The target is a DUF1488 family protein from Alphaproteobacteria.

Target sequence: MHDDAPNIVYSGESQSFVVDGYRFDIQIYRGEDEAEWLLEVVDSAGASHVWEDRFRSDKDARHAALNALEDVGAEAFMRGDEQGDVVPFHK

Starting minibinder sequence: PKEYYFDKLNPAYRKVSKKAKKKLRKFLKKLGINAEQYERYLQKKIGIKLGKKLEKIYKEKKLEKISEKILEEVMEEALEEVMEEVKEKVKKRQ

Co-folded model of the target and the binder:
Amino acid sequence: MHDDAPNIVYSGESQSFVVDGYRFDIQIYRGEDEAEWLLEVVDSAGASHVWEDRFRSDKDARHAALNALEDVGAEAFMRGDEQGDVVPFHK
Amino acid sequence: PKEYYFDKLNPAYRKVSKKAKKKLRKFLKKLGINAEQYERYLQKKIGIKLGKKLEKIYKEKKLEKISEKILEEVMEEALEEVMEEVKEKVKKRQ
């Protein structure tokens, strides 16, 4: 037995979509032994936006991503201002 | 829901993150795990824990900025928590 790592399962709810002319990739995945899903959105600039909360439903995860983008707008989402809390650091 | 921008953080985060990633890889090697996709998944979990802890510290302490020392300490906490979770899962799979 070589490398007994848990497999990572991607949900079929994962998809690409367009908001305000920008493409976003919704990626919904979990460890095979876990009950809840992680939500990640990769924006047009290639940046990863990872939700801190897990989702019991992959459909709910997809809706959360779509709602966040519609509520904030594509450009503000990509900047990460009020919605994507950026923790300030010293230089 | 909140997002965390790992690649957009200042150089202190990159340094601390690189150190934590190296420790994680060594830990997984000791467990006989050489699975790149799983390692990247764990890195995401560590990042989420880090963000939650830093946000709490920032709000509770009313700090204007998080110092590199605090970042290092909190990253170590997040890393240890994830490593413990991995140990539990490996034991259950055996």
């Amino acid at each position: 037995m070589h490398d007994d790592a848990p497999n990572i399962v991607y949900s079929g709810e994962s998809q690409s979509f367009v908001v305000d002319g920008y493409r976003f990739d919704i990626q919904i995945y979990r460890g095979e032994d876990e009950a809840e899903w992680l939500l990640e959105v990769v924006d047009s600039a290639g940046a990863s936006h990872v939700w801190e909360d897990r989702f019991r439903s992959d459909k709910d995860a997809r809706h959360a991503a779509l709602n966040a983008l519609e509520d904030v707008g594509a450009e503000a989402f990509m900047r990460g201002d009020e919605q994507g809390d950026v923790v300030p650091f010293h230089k | 829901p909140k997002e965390y921008y790992f690649d957009k953080l200042n150089p202190a985060y990159r340094k601390v993150s690189k150190k934590a990633k190296k420790k994680l890889r060594k830990f997984l090697k000791k467990l006989g795990i050489n699975a790149e996709q799983y390692e990247r998944y764990l890195q995401k979990k560590i990042g989420i824990k880090l963000g939650k802890k830093l946000e709490k510290i920032y709000k509770e302490k009313k700090l204007e900025k998080i110092s590199e020392k605090i970042l290092e300490e909190v990253m170590e906490e997040a890393l240890e928590e994830v490593m413990e979770e991995v140990k539990e899962k490996v034991k259950k799979r055996q």

All structures and binding outcomes described here come from computation rather than experiment.

## Candidate 1: Ile66→Glu

Ile66→Glu places an acid at a binder loop position that rests against target Phe89. For this variant, predicted binding persists essentially unchanged. The model cannot place the complex reliably, so the glutamate's contacts are unknown. The starting design remains the current lead.

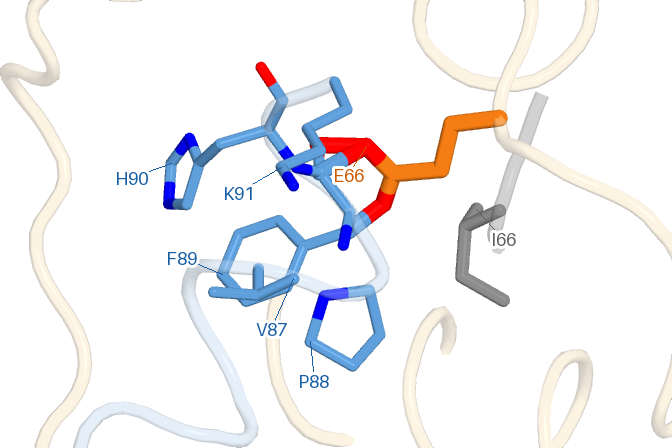
Ile66→Glu near target Val87, Pro88 and Phe89, with the old side chain in gray, the new one in orange and target residues in blue. Here and below, any dashes link polar atoms that lie close in one sampled model; the text follows the consensus of the predictions, so the two can differ.

## Candidate 2: Glu3→Leu and Leu54→Lys

Glu3→Leu alters a binder strand residue lying against target Trp51, while Leu54→Lys alters a second-helix residue touching target Val87. With both mutations, predicted binding weakens. No dependable pose emerges. A charge beside the nonpolar valine may be costly, but the two effects cannot be separated, and neither mutation is kept.

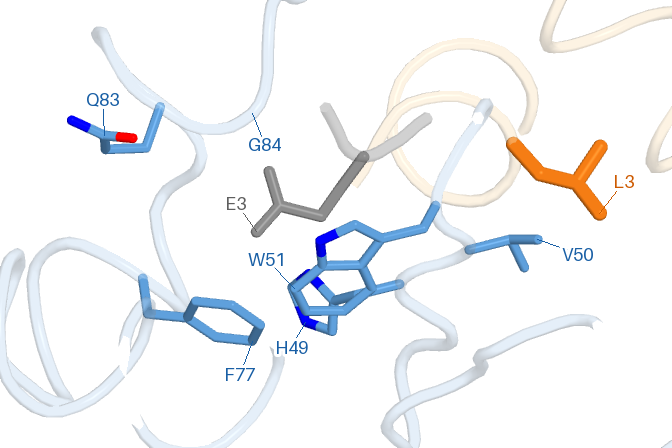
Glu3→Leu, with the variant overlaid on the earlier design's pose, near target His49, Trp51 and Phe77.

## Candidate 3: Glu3→Phe

Glu3→Phe replaces the binder glutamate beside target Trp51 with an aromatic residue. The binder is predicted to hold the target more firmly.

Phe3 contacts target His49, Trp51 and Phe77, a cluster of rings that plausibly suits a phenyl group better than a carboxylate. Along the same binder strand, Tyr4 and Phe6 gain backbone hydrogen bonds to target Val50 and Ser48, and Tyr5 meets target Ala47, suggesting fuller pairing between the strands. This candidate becomes the current lead.

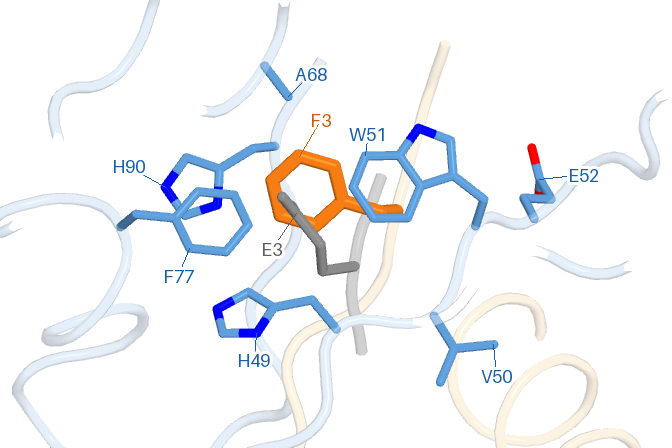
Glu3→Phe beside target His49, Trp51 and Phe77.

## Candidate 4: Ile66→Arg

Ile66→Arg changes a binder loop residue that has no persistent target contact in the current lead. Interaction with the target is expected to be largely unaffected. The arginine also finds no steady partner, which may explain the result, although binder Lys8 loses its hydrogen bond to the backbone of target Gly46. The current lead stands.

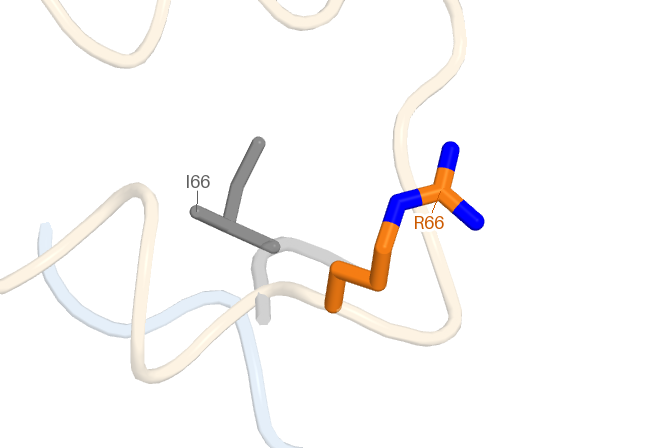
Ile66→Arg, with the old binder overlaid on the new pose and no target residue near enough to draw.

## Candidate 5: Tyr38→Leu

Tyr38→Leu removes a ring in the binder's second helix that lies against target Ala5 and Pro6. The mutation is predicted to impair binding severely. The resulting pose is uncertain. Aromatic rings stack well on proline, so a branched leucine may be a poor substitute despite being hydrophobic. Tyr38 is retained.

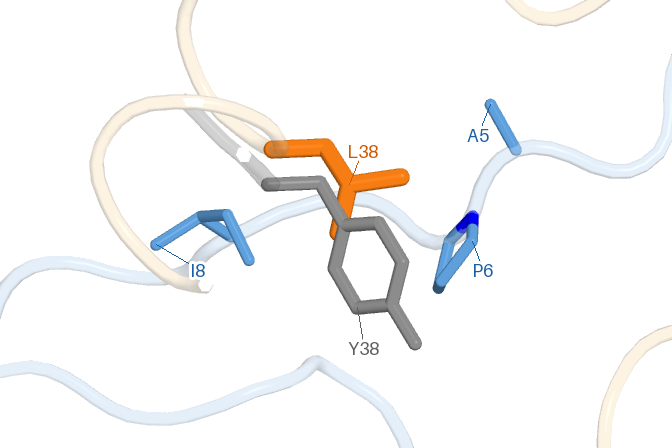
Tyr38→Leu beside target Ala5, Pro6 and Ile8.

## Candidate 6: Phe3→Arg

Phe3→Arg puts a positive charge where the binder meets target His49, Trp51 and Phe77. The modelled complex seems about as tightly bound. Arg3 keeps target Trp51 and Phe77 and exchanges His49 for Gln83. Its flat guanidinium group can stack on aromatic rings, which may let it stand in for phenylalanine. The current lead keeps Phe3.

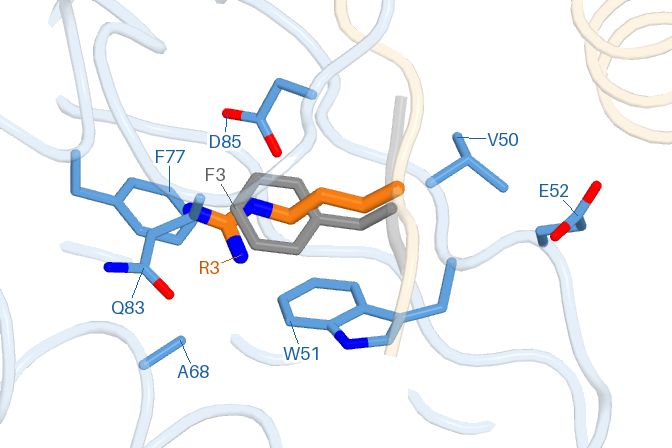
Phe3→Arg near target Trp51, Phe77 and Gln83.

## Candidate 7: Lys44→Tyr

Lys44→Tyr replaces a lysine in the binder's second helix that forms a salt bridge with target Glu40. For this variant, computed binding deteriorates.

Tyr44 touches target Tyr29, Leu38 and Val50 and hydrogen-bonds to the Trp51 backbone. However, the salt bridge disappears, as does a hydrogen bond between binder Tyr41 and target Arg54. The bulky ring may gain its contacts at the expense of the surrounding fit. The mutation is dropped.

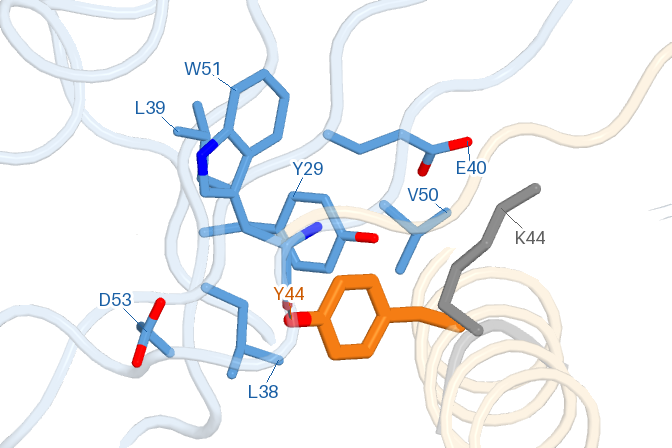
Lys44→Tyr among target Tyr29, Leu38, Glu40 and Val50.

## Candidate 8: Lys52→Val and Tyr58→Val

Lys52→Val and Tyr58→Val shorten two residues of the binder's second helix, the first resting on target Glu52 and the second grazing target Phe89. With the pair, modelled binding weakens. Val52 still reaches target Glu52, whereas Val58 has no lasting contact. Losing a positive charge near the glutamate could matter, as could valine's low helix propensity, but neither mutation is tested alone. Both are set aside.

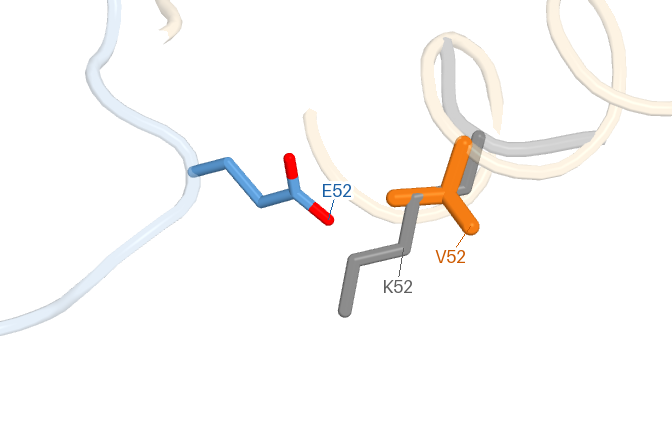
Binder Lys52→Val next to target Glu52.

## Candidate 9: Phe3→Lys

Phe3→Lys substitutes a flexible, charged chain for the binder ring against target His49, Trp51 and Phe77. The binder is predicted to hold the target less firmly.

Lys3 preserves those contacts and adds salt bridges to target Glu82 and Asp85 and a backbone hydrogen bond with Val86. The contacts alone do not explain the decline, though salt bridges exposed to water may be worth less than aromatic packing. Phe3 stays.

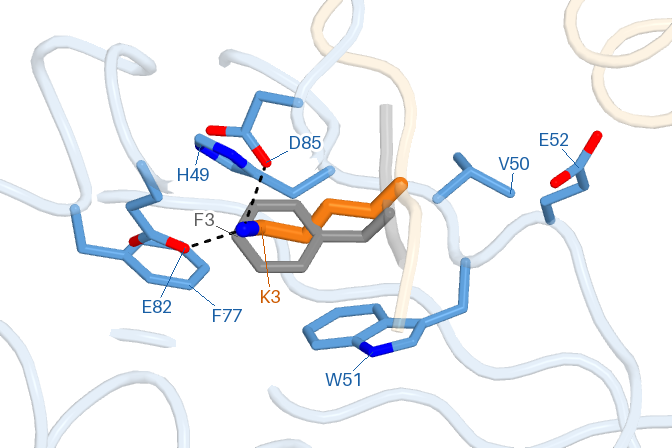
Phe3→Lys with target Trp51, Phe77, Glu82 and Asp85.

## Candidate 10: Tyr41→His

Tyr41→His alters a binder helix residue that nestles against target Ile8, Tyr29, Glu34 and Leu38 and hydrogen-bonds to Glu34 and Arg54. Interaction with the target is expected to be strongly disfavoured. There is no trustworthy pose to inspect, but the smaller, more polar histidine probably cannot both cover the hydrophobic patch and reach the hydroxyl's partners. The current lead is unchanged.

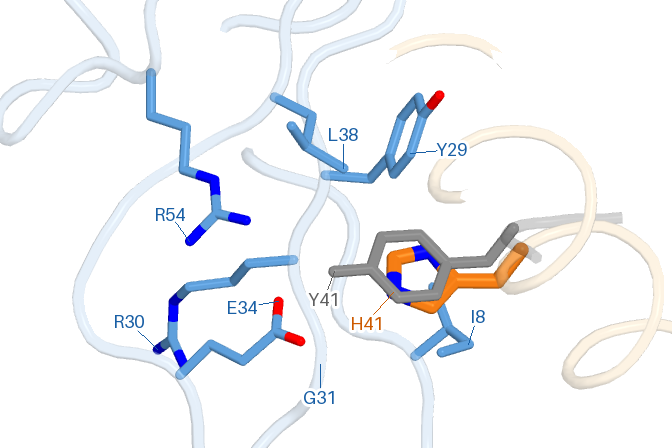
Tyr41→His among target Ile8, Tyr29, Glu34, Leu38 and Arg54.

## Candidate 11: Leu9→Asn and Lys44→Ala

Leu9→Asn changes a binder loop residue with no stable target contact, and Lys44→Ala removes the binder's salt bridge from position 44 to target Glu40. Together they are predicted to improve binding greatly.

Asn9 hydrogen-bonds to the backbone of target Ala45, while Ala44 only brushes target Tyr29 and Val50. Binder Gln37 and Tyr38 gain contacts with target Tyr10 and Ile8, respectively. The asparagine may secure the loop and the small alanine may let the helix settle, but their shares are unresolved. This candidate becomes the current lead.

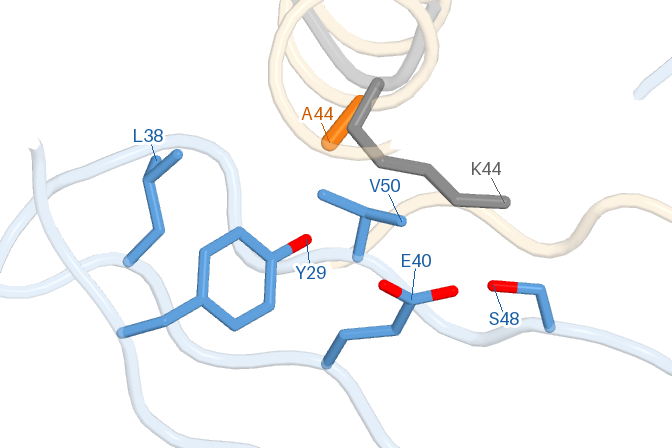
Lys44→Ala near target Tyr29, Glu40 and Val50.

## Candidate 12: Tyr41→Thr and Ala44→Val

Tyr41→Thr removes the binder ring contacting target Ile8, Tyr29, Glu34 and Leu38, and Ala44→Val enlarges the residue skimming target Tyr29 and Val50. The modelled complex seems far more loosely bound.

Val44 now presses on target Val50. Thr41 retains target Ile8 and Tyr29 but loses Leu38 and the hydrogen bond to Glu34. Given candidate 10, losing the tyrosine is the likelier cause, although the valine may contribute. Neither is carried forward.

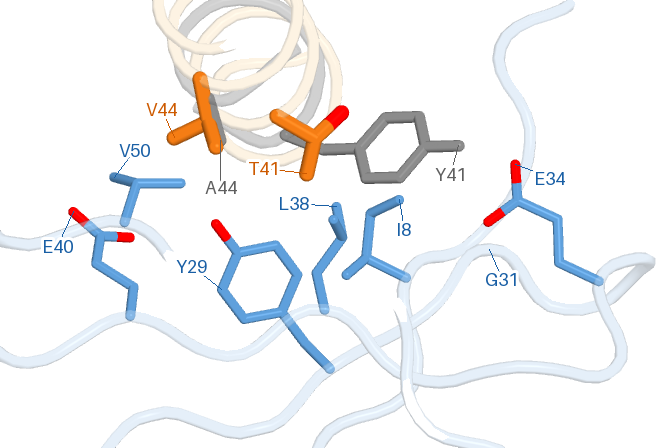
Tyr41→Thr and Ala44→Val with target Ile8, Tyr29, Glu34, Leu38 and Val50.

## Candidate 13: Tyr4→Arg

Tyr4→Arg changes a binder strand residue that lies against and hydrogen-bonds to target Glu52 while pairing with the Val50 backbone. For this variant, predicted binding deteriorates.

Arg4 keeps the backbone bond and forms salt bridges with target Glu52 and Asp85. The binder shifts, however: its Tyr5 loses contacts with target Met78 and Arg79, and its Phe6 leaves target Val50. This disturbance probably outweighs the new charge pairs, and Tyr4 is kept.

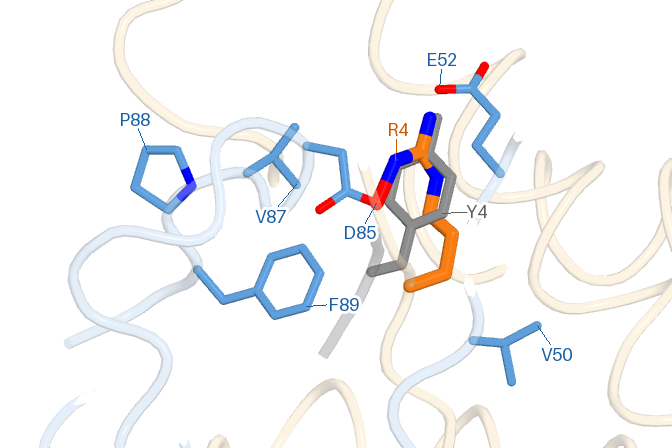
Tyr4→Arg near target Val50, Glu52 and Asp85.

## Candidate 14: Glu55→Arg

Glu55→Arg reverses a negative charge on the binder's second helix that sits close to the similarly charged target Glu52. With this mutation, computed binding weakens. Arg55 forms salt bridges with target Glu52 and Asp85, while binder Lys89 loses one with target Asp33. These contacts offer no clear explanation, since the local charge match looks better. The current lead stands.

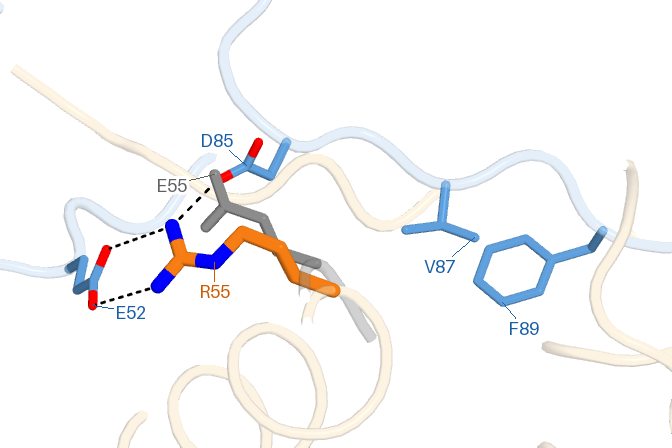
Glu55→Arg beside target Glu52 and Asp85.

## Candidate 15: Phe3→Lys

Phe3→Lys is now made alongside Asn9 and Ala44, where binder Phe3 touches target His49, Trp51, Phe77 and His90 and pairs with the His90 backbone. The binder is predicted to grip the target less firmly. Lys3 keeps target Trp51 and Phe77 and bonds with Asp85 and the Val86 backbone, but loses both histidines. The polar gains apparently fail to repay the lost packing, so Phe3 remains.

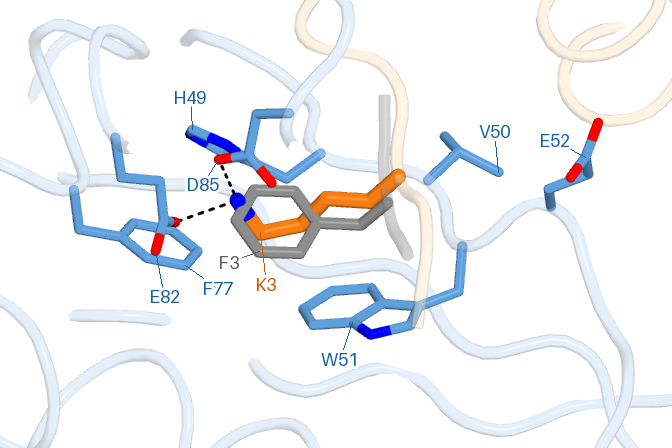
Phe3→Lys near target His49, Trp51, Phe77 and Asp85.

## Candidate 16: Lys2→Leu

Lys2→Leu changes a binder loop residue that leans on target Glu52 and shares a backbone hydrogen bond with it. Interaction with the target is expected to be disfavoured. Leu2 preserves the hydrogen bond but not the packing, plausibly because a nonpolar side chain has no charge to draw it toward the glutamate. The mutation is not adopted.

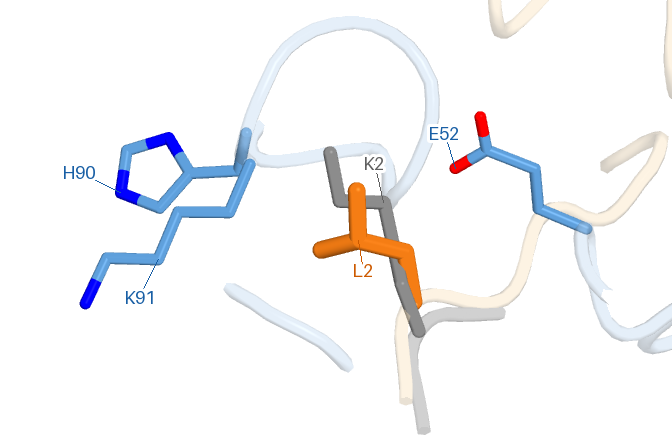
Lys2→Leu with target Glu52, His90 and Lys91.

## Candidate 17: Ile66→Arg

Ile66→Arg is repeated with Asn9 and Ala44 present, where the binder isoleucine still lacks a consistent target partner. The mutation is predicted to improve binding.

Arg66 hydrogen-bonds to the backbone of target Val86. Binder Tyr5 gains target Val87, and binder Gln37 trades target Tyr10 for Asn7 and the Ile8 backbone. The arginine may help hold the target's C-terminal segment, which it does not engage in candidate 4. This candidate becomes the current lead.

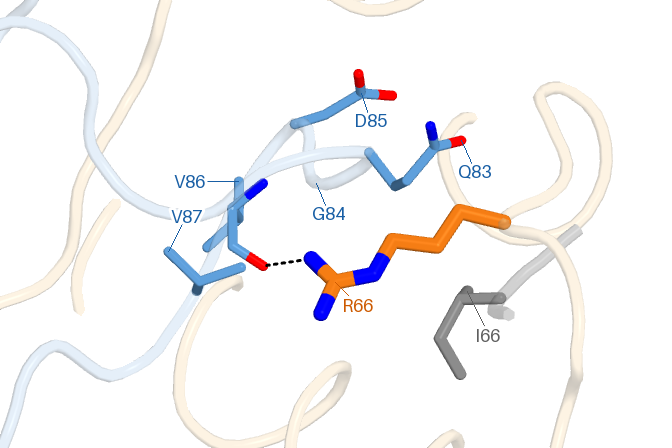
Ile66→Arg near target Asp85, Val86 and Val87.

## Candidate 18: Phe3→Lys

Phe3→Lys is made with Arg66 present, where binder Phe3 contacts target His49, Trp51, Phe77 and Phe89 and pairs with the Phe89 backbone. The modelled complex seems about as tightly bound. Lys3 retains only target Trp51 and Phe77. New packing of binder Lys2 on target Glu52 and binder Leu71 on target Phe89 may compensate. The current lead keeps Phe3.

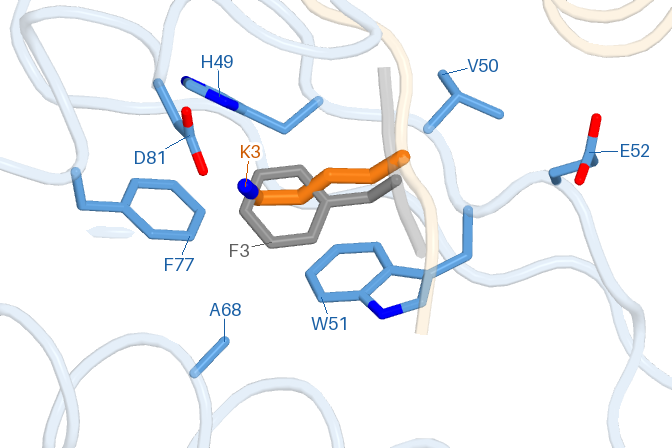
Phe3→Lys beside target His49, Trp51 and Phe77.

## Final design and target preferences

The best design overall is candidate 17, carrying Glu3→Phe, Leu9→Asn, Lys44→Ala and Ile66→Arg. It is predicted to bind far better than the starting design, and its interface is modelled with confidence.

Final sequence: PKFYYFDKNNPAYRKVSKKAKKKLRKFLKKLGINAEQYERYLQAKIGIKLGKKLEKIYKEKKLEKRSEKILEEVMEEALEEVMEEVKEKVKKRQ

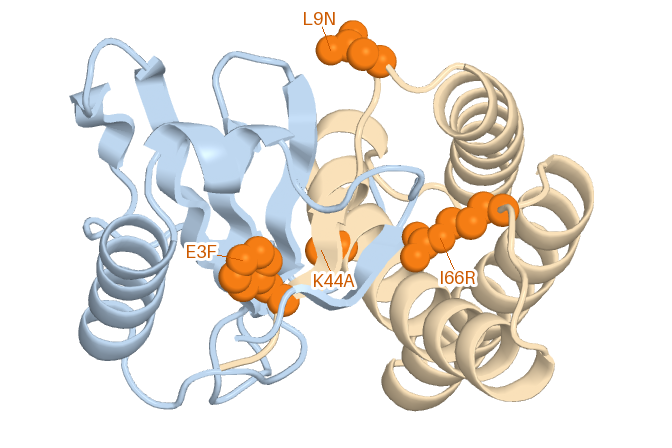
The whole final complex, with the target in pale blue, the binder in pale orange and side chains that differ from the start as orange spheres.

The predictions favour a binder strand whose backbone pairs with target Ser48, Val50 and Glu52. Phenylalanine at binder position 3 suits target His49, Trp51 and Phe77; arginine is comparable in its one test, while lysine at best draws level. Beside target Glu52, binder Lys2 is preferred to leucine and Tyr4 to arginine.

On the binder's second helix, the predictions favour tyrosine at position 38, against target Ala5 and Pro6, and at position 41, covering target Ile8, Tyr29 and Leu38 while bonding to Glu34. A small alanine at binder position 44 does well in combination with Asn9, which bonds to the target backbone. Arginine at binder position 66 appears useful when it reaches the backbone of target Val86.

The changes most strongly disfavoured in the models put smaller side chains in place of binder Tyr38 or Tyr41. Tyrosine at position 44 and paired valines at 52 and 58 also lower predicted binding. Added salt bridges are a poor guide here: those formed with target Asp85 from binder positions 3, 4 and 55 all accompany weaker predicted binding.